# Substitutions in a nanobody against the Der C-terminal KH-like domain

The target is a GTPase Der C-terminal KH-domain-like domain-containing protein from Bacteroidota.

Target sequence: MKAVTGEVPTSELNTVILKAIESYHPPVVRGHPVKIKFVTQLPTATPSFAFFCNFPDDIKTPYRNYLENQLRSKFPLSGVPVRIYFRQK

Starting nanobody, numbered sequentially rather than by an antibody scheme: QVQLVESGGGVVQPGRSLRLSCAASGSISSIYIMGWYRQAPGKQRELVASIIIDFSIINYADSVKGRFTISRDNSKNTMYLQMNSLKPEDTAVYYCYASRSPDRARVRDEKYNYWGQGTQVTVSS

Predicted complex (target, then binder):
Amino acid sequence: MKAVTGEVPTSELNTVILKAIESYHPPVVRGHPVKIKFVTQLPTATPSFAFFCNFPDDIKTPYRNYLENQLRSKFPLSGVPVRIYFRQK
Amino acid sequence: QVQLVESGGGVVQPGRSLRLSCAASGSISSIYIMGWYRQAPGKQRELVASIIIDFSIINYADSVKGRFTISRDNSKNTMYLQMNSLKPEDTAVYYCYASRSPDRARVRDEKYNYWGQGTQVTVSS
């Protein structure tokens, strides 16, 4: 089955991400916990996902890769460019 | 409550330019997306351009890429659409819109969006 649009159902998206975080928490950076509050798919042609968190700059590349791999393993995004953004909330 | 007021529409010859403005007021701190839609008679309303504010991500309809530019001023209360090289096919009522949700599935959901009254743009010889 091909991924035509890269659309991901909102409720399923957050369920996947919450489980991924529970399985492997973001590493503590500078002595404070990093908390990812929710994720949404932005209305863009390229599948783009925004993670809203307390300390976005403390989420480093290895953990960003972990989250992207979780998205790709659970949703039909194979062969589709994906963009991931982090924003403070 | 968010209120959106468009201005800058008019009648112009093909090849000319217009600049639309959208002034936003009210509870604007909750707005994630602002943009422009247009509707020609007998056609469905279509997206022209949008800005996803927190990420400065700009989207354009293919039909306007390279000709139209969306922007916001530093106050973030006014959005603009610079429309260059206008064609008769651009004739439509242009609506400012805003969404209080960044979510792809909710952009067109009336619970989360606000619309201006529209401004007419007519491109004809």
């Amino acid at each position: 089955m091909k991924a035509v649009t890269g659309e991901v159902p909102t409720s399923e998206l957050n369920t996947v991400i919450l489980k991924a975080i529970e399985s492997y928490h973001p590493p503590v950076v500078r002595g404070h916990p990093v908390k990812i509050k929710f994720v949404t798919q932005l209305p863009t042609a390229t599948p783009s996902f925004a993670f809203f968190c307390n300390f976005p700059d403390d989420i480093k590349t290895p953990y960003r890769n972990y989250l992207e791999n979780q998205l790709r393993s659970k949703f039909p995004l194979s062969g589709v460019p994906v963009r991931i953004y982090f924003r403070q909330k | 409550q968010v209120q959106l007021v468009e201005s800058g529409g008019g009648v112009v010859q093909p090849g000319r330019s217009l600049r639309l403005s959208c002034a936003a007021s009210g509870s604007i701190s909750s707005i994630y997306i602002m943009g422009w839609y247009r509707q020609a008679p007998g056609k469905q309303r279509e997206l022209v351009a949008s800005i996803i504010i927190d990420f400065s991500i700009i989207n354009y309809a293919d039909s306007v890429k390279g000709r139209f530019t969306i922007s916001r001023d530093n106050s973030k209360n006014t959005m603009y659409l610079q429309m260059n090289s206008l064609k008769p096919e651009d004739t439509a009522v242009y609506y400012c819109y805003a969404s209080r949700s960044p979510d792809r599935a909710r952009v067109r959901d009336e619970k989360y969006n606000y619309w201006g009254q529209g401004t007419q743009v007519t491109v004809s010889s």

All structures and changes in binding described here are computed predictions, not measurements.

## Step 1. Position 32

Substituting Y to L at position 32, in the nanobody's CDR1, is computed to be unfavorable. The tyrosine only grazes target K89, yet the leucine variant cannot be placed reliably on the target. So slight a contact does not explain the loss. The starting design remains the template.

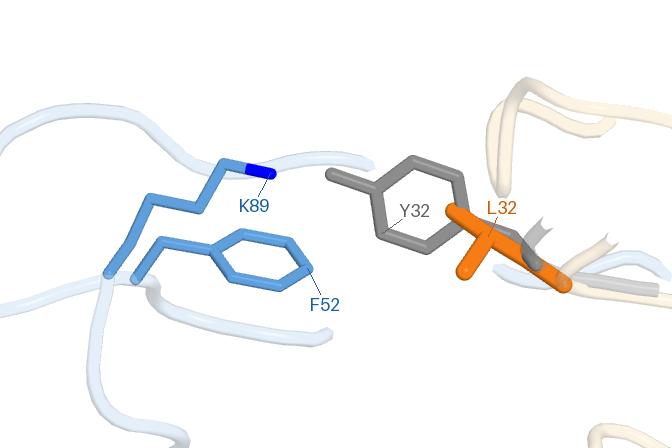
Y to L at position 32, with the old side chain in gray, the new one in orange, and target F52 and K89 in blue. In every panel, a dashed line is a polar contact in that particular model; the description keeps to bonds found in a majority of the models.

## Step 2. Positions 54 and 103

With D to T at position 54 in CDR2 and D to S at position 103 in CDR3, the modelled interface is essentially unchanged. Binder D54 makes a backbone hydrogen bond to target R87 and a salt bridge with K89, whereas threonine simply rests against R87. Binder D103 hydrogen-bonds to target T10 and T40, while serine only brushes these and Q41. These polar bonds appear dispensable, perhaps because water satisfies the same groups. Neither substitution is kept.

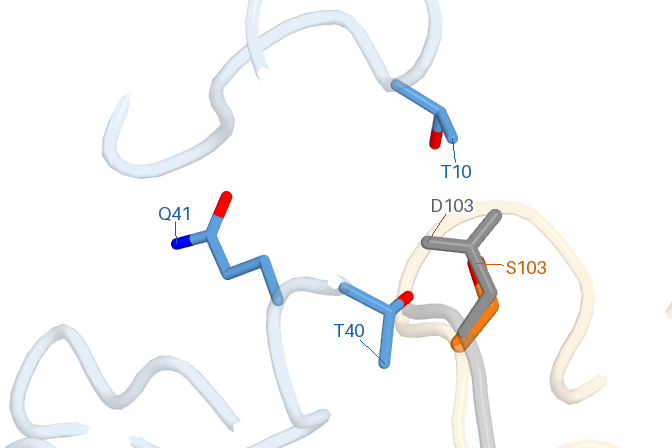
D to S at position 103, beside target T10, T40 and Q41.

## Step 3. Positions 57 and 104

Pairing I to A at position 57 in CDR2 with R to A at position 104 in CDR3 is computed to be strongly unfavorable. Binder I57 lies against target Y85. Binder R104 contacts target E7, Q41 and P43, with a salt bridge to E7 and hydrogen bonds to Q41, one between the backbones. The variant has no dependable binding geometry, and this step cannot say which truncation is responsible.

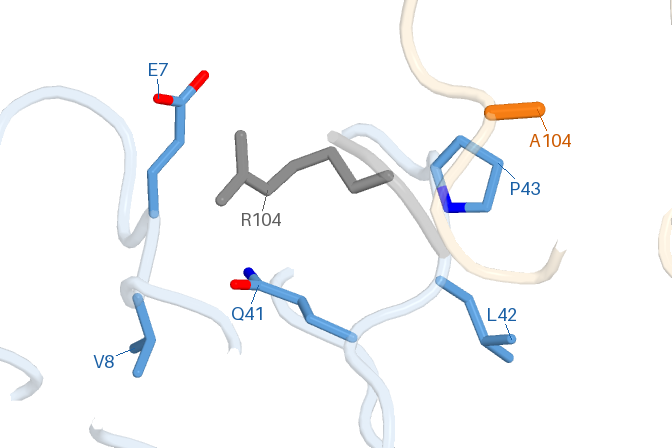
R to A at position 104, overlaid on the template's pose, with target E7, Q41 and P43.

## Step 4. Positions 33 and 54

After I to T at position 33 in CDR1 and D to S at position 54, the modelled interface deteriorates. In the template, I33 meets target P43 and D54 engages target R87 and K89; the variant's placement is uncertain. Since threonine at position 54 is tolerated in step 2, the likelier cause is a smaller, more polar partner for the proline ring, though neither substitution is isolated.

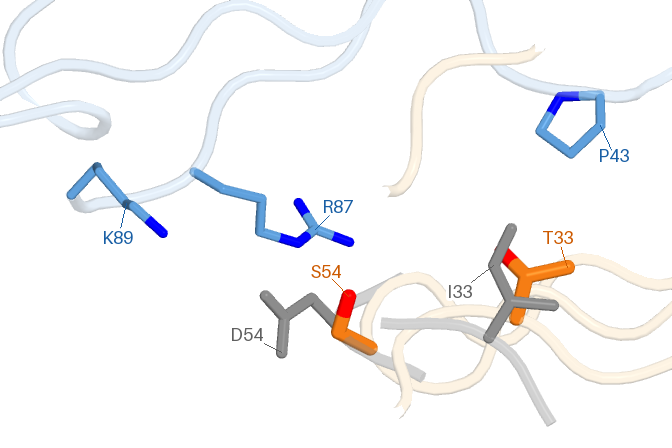
I to T at position 33 and D to S at position 54, with target P43, R87 and K89.

## Step 5. Position 104

On its own, R to D at position 104 is computed to be unfavorable. The arginine pairs with target E7 and lies along Q41 and P43, but no convincing complex emerges with aspartate. Repulsion between the new carboxylate and E7 is a plausible reason.

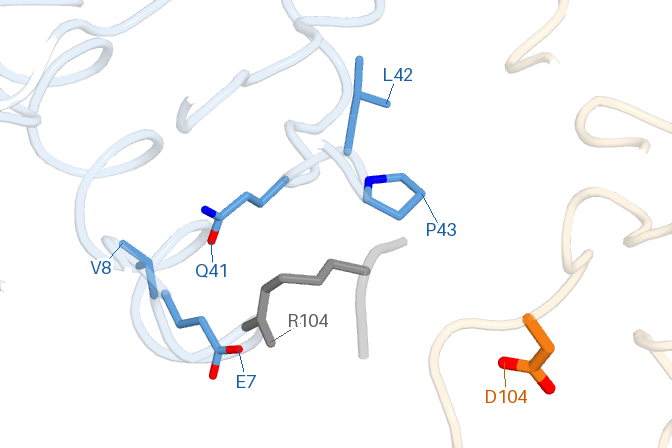
R to D at position 104, overlaid on the template's pose, near target E7, Q41 and P43.

## Step 6. Positions 33 and 54

The substitutions are I to Q at position 33 and D to Y at position 54, and the modelled interface deteriorates. The prediction is too uncertain to show what replaces the contacts with target P43, R87 and K89. As in step 4, a polar residue displaces binder I33, which suggests that P43 prefers a hydrocarbon neighbor. The bulky tyrosine could also contribute.

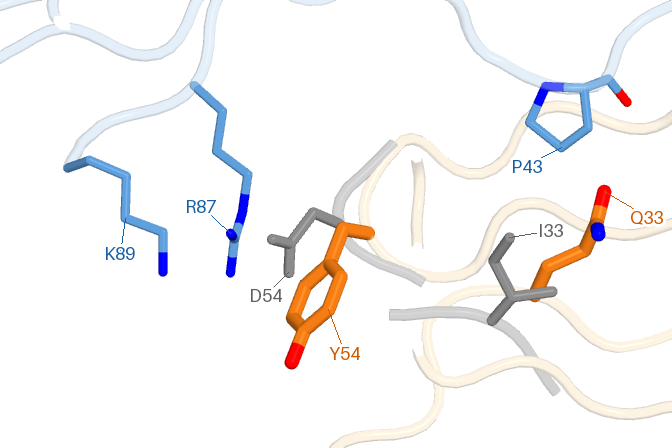
I to Q at position 33 and D to Y at position 54, with target P43, R87 and K89.

## Step 7. Positions 57 and 107

Combining I to A at position 57 with V to L at position 107 in CDR3 is computed to be unfavorable. The original side chains sit against target Y85 and P43, respectively, and the variant finds no well-defined orientation. Alanine at position 57 is shared with step 3, pointing to lost packing on Y85, although leucine might also crowd P43. The template is still the starting design.

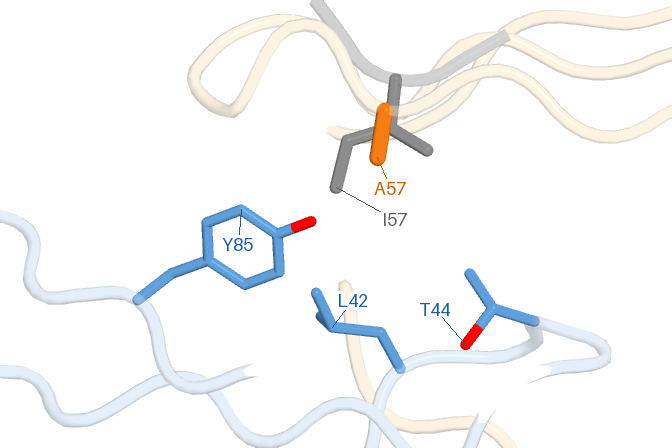
I to A at position 57, with target L42, T44 and Y85.

## Step 8. Position 102

With P to I at position 102, in CDR3, the modelled interface improves. Proline contacts target T40, and isoleucine keeps that contact while reaching L42 and F52. The gain may come from the wider reach, from freeing the loop of proline's backbone constraint, or from both. This variant becomes the template.

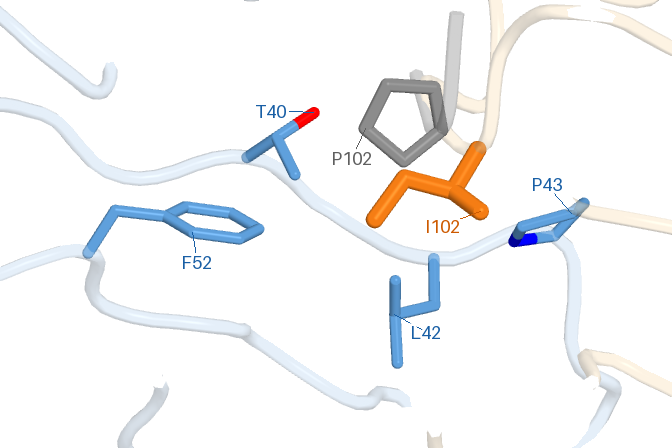
P to I at position 102, among target T40, L42, P43 and F52.

## Step 9. Positions 102 and 104

Together, I to Q at position 102 and R to A at position 104 are computed to be favorable. Glutamine retains target L42 but gives up T40 and F52. Binder R104, which in this template touches target E7 without a salt bridge, yields to an alanine that preserves the packing on Q41 and P43 and the backbone hydrogen bond with Q41. Elsewhere, binder R108 gains a contact with target K2.

The contacts do not clearly explain the gain, and neither substitution can take sole credit. The result does suggest that the long side chain at position 104 is expendable, casting more suspicion on position 57 in step 3. Both substitutions are carried forward.

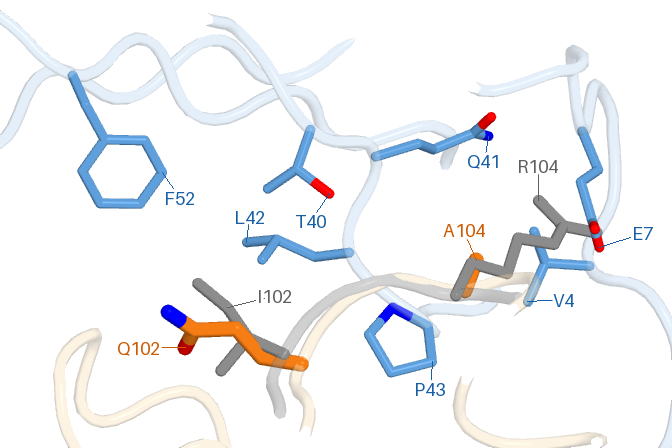
I to Q at position 102 and R to A at position 104, with target E7, T40, Q41, L42, P43 and F52.

## Step 10. Position 59

Following N to Q at position 59, in CDR2, the modelled interface improves. In the template, asparagine only skims the target loop of P43, T44 and A45. Glutamine hydrogen-bonds to the backbone of P43 and A45 and lies against T44, so one extra methylene apparently brings the amide within reach. The contact between binder R108 and target K2 disappears. Q59 joins the template.

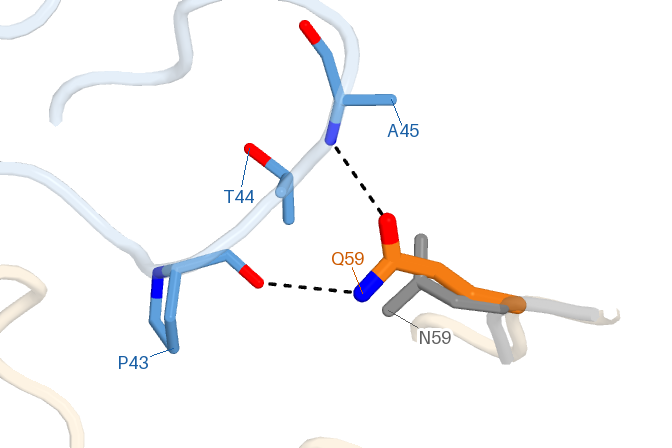
N to Q at position 59, alongside target P43, T44 and A45.

## Step 11. Position 103

Made alone, D to S at position 103 is computed to be about neutral. Aspartate's hydrogen bond to target T40 gives way to glancing contacts with T40, Q41 and P43. As in step 2, that bond seems to add little. The template retains D103.

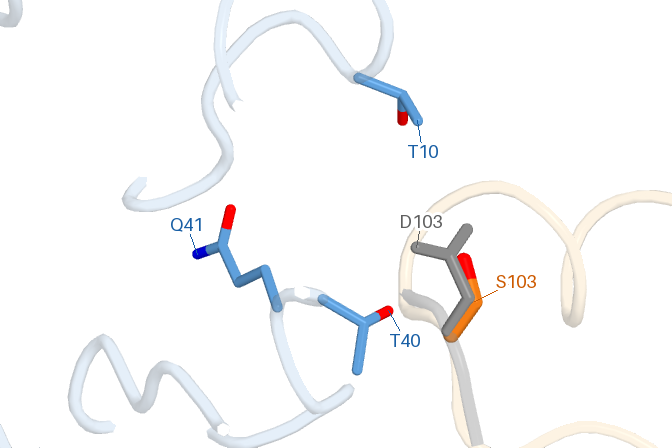
D to S at position 103, near target T10, T40 and Q41.

## Step 12. Position 108

With R to W at position 108, in CDR3, the modelled interface deteriorates sharply. Arginine leans on target M1 and forms a salt bridge with E7. Tryptophan contacts M1 and A3 but has no charge to offer E7, and the new packing appears to be poor compensation. R108 stays.

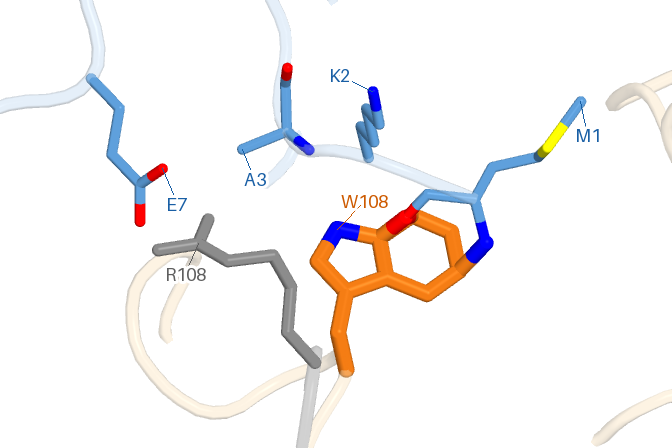
R to W at position 108, with target M1, K2, A3 and E7.

## Step 13. Position 102

Changing Q to H at position 102 is computed to be unfavorable. Both side chains rest on target L42, so the contacts leave the difference unexplained. The rigid ring may adapt less readily than glutamine, which remains in the template.

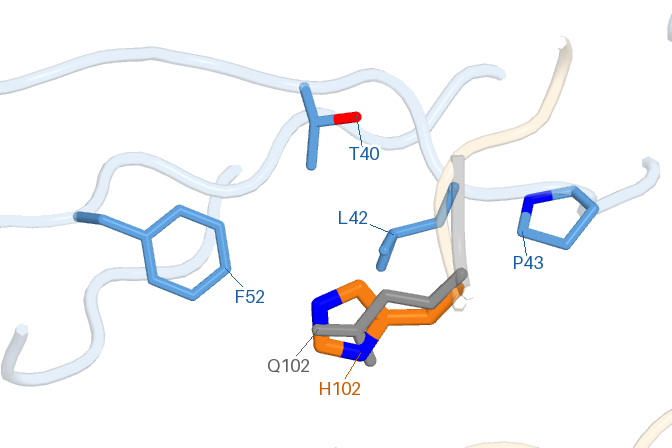
Q to H at position 102, among target T40, L42, P43 and F52.

## Step 14. Position 102

The substitution is Q to M at position 102, and the modelled interface deteriorates. Methionine keeps target L42 and adds F52, while binder R108 regains target K2. More hydrophobic contact is therefore not enough here, and the gain in step 8 may owe more to reaching L42 or removing proline than to touching F52. Q102 stays.

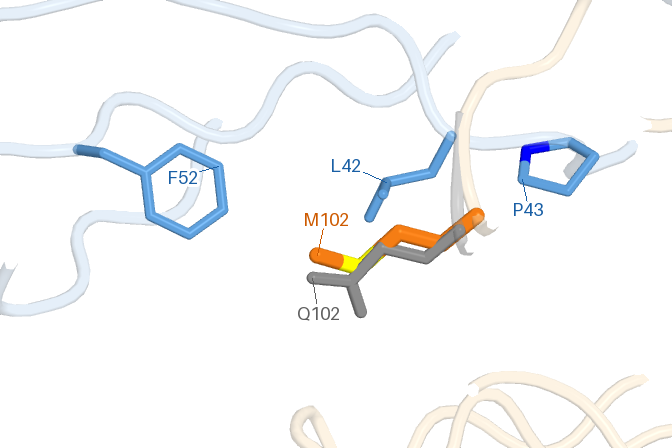
Q to M at position 102, beside target L42, P43 and F52.

## Step 15. Position 108

Substituting R to M at position 108 is computed to be unfavorable. Methionine lies against target M1 and K2 but loses the salt bridge to E7, and a new backbone hydrogen bond from binder A105 to E7 does not make up the difference. Because methionine is also long and flexible, the missing charge is the likely cause. The template is unchanged.

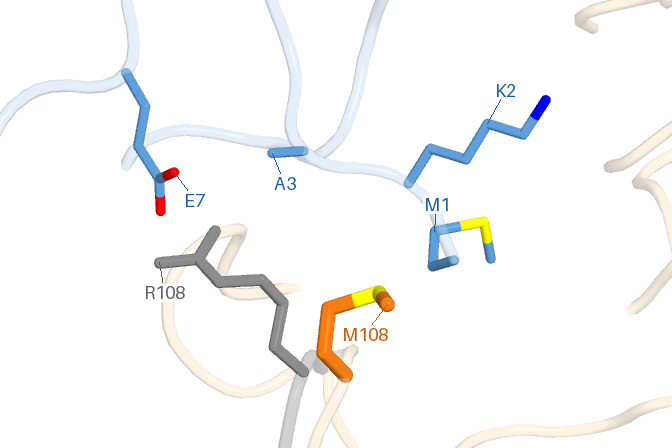
R to M at position 108, near target M1, K2, A3 and E7.

## Step 16. Position 108

After R to F at position 108, the modelled interface deteriorates severely. Phenylalanine loses the contacts with target M1 and E7 and scarcely reaches A3. All three uncharged replacements fare worse than arginine, and the two aromatics worst, suggesting that a rigid ring compounds the loss of charge. The substitution is not kept.

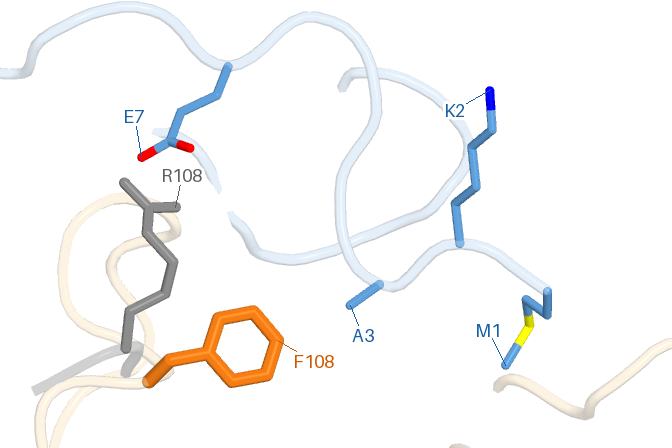
R to F at position 108, with target M1, K2, A3 and E7.

## The resulting design

The best design overall is the template from step 10: QVQLVESGGGVVQPGRSLRLSCAASGSISSIYIMGWYRQAPGKQRELVASIIIDFSIIQYADSVKGRFTISRDNSKNTMYLQMNSLKPEDTAVYYCYASRSQDAARVRDEKYNYWGQGTQVTVSS

It carries N to Q at position 59, P to Q at position 102 and R to A at position 104. Its modelled interface is far better than the starting one and is predicted with moderate confidence.

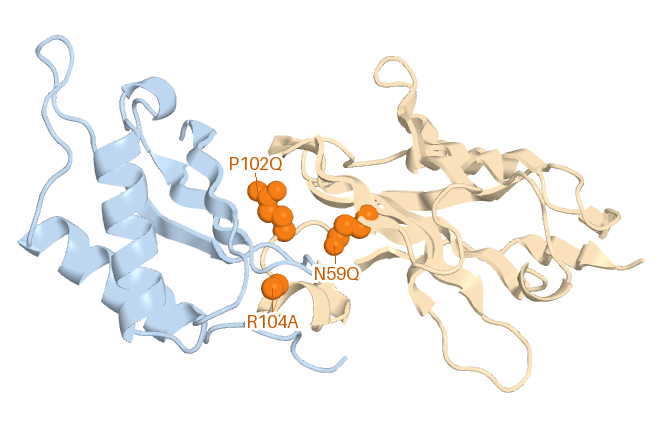
The whole final complex, with the target in pale blue, the nanobody in pale orange, and side chains that differ from the start as orange spheres.

## What this target wants from a binder

The predictions favor a binder that follows the target from T40 to A45 and covers the neighboring strands. Nonpolar side chains supply much of the contact: binder I33, I52 and V107 surround target P43, and binder I57 meets target Y85. Binder F55 spans target L42, A50, Y85 and R87, although it and I52 are never varied.

Around this patch, the predictions favor glutamine at binder position 59 to reach the target backbone, and arginine at 108 to pair with target E7. At 102, glutamine against target L42 is preferred to histidine or methionine. Alanine suffices at 104, at least alongside Q102, and preserves the backbone bond to target Q41. The aspartates at binder positions 54 and 103 seem to matter little.

The predictions argue against aspartate at binder position 104, leucine at 32, and uncharged residues, especially aromatics, at 108. Polar residues at 33 and alanine at 57 also look best avoided, though that evidence comes only from paired substitutions.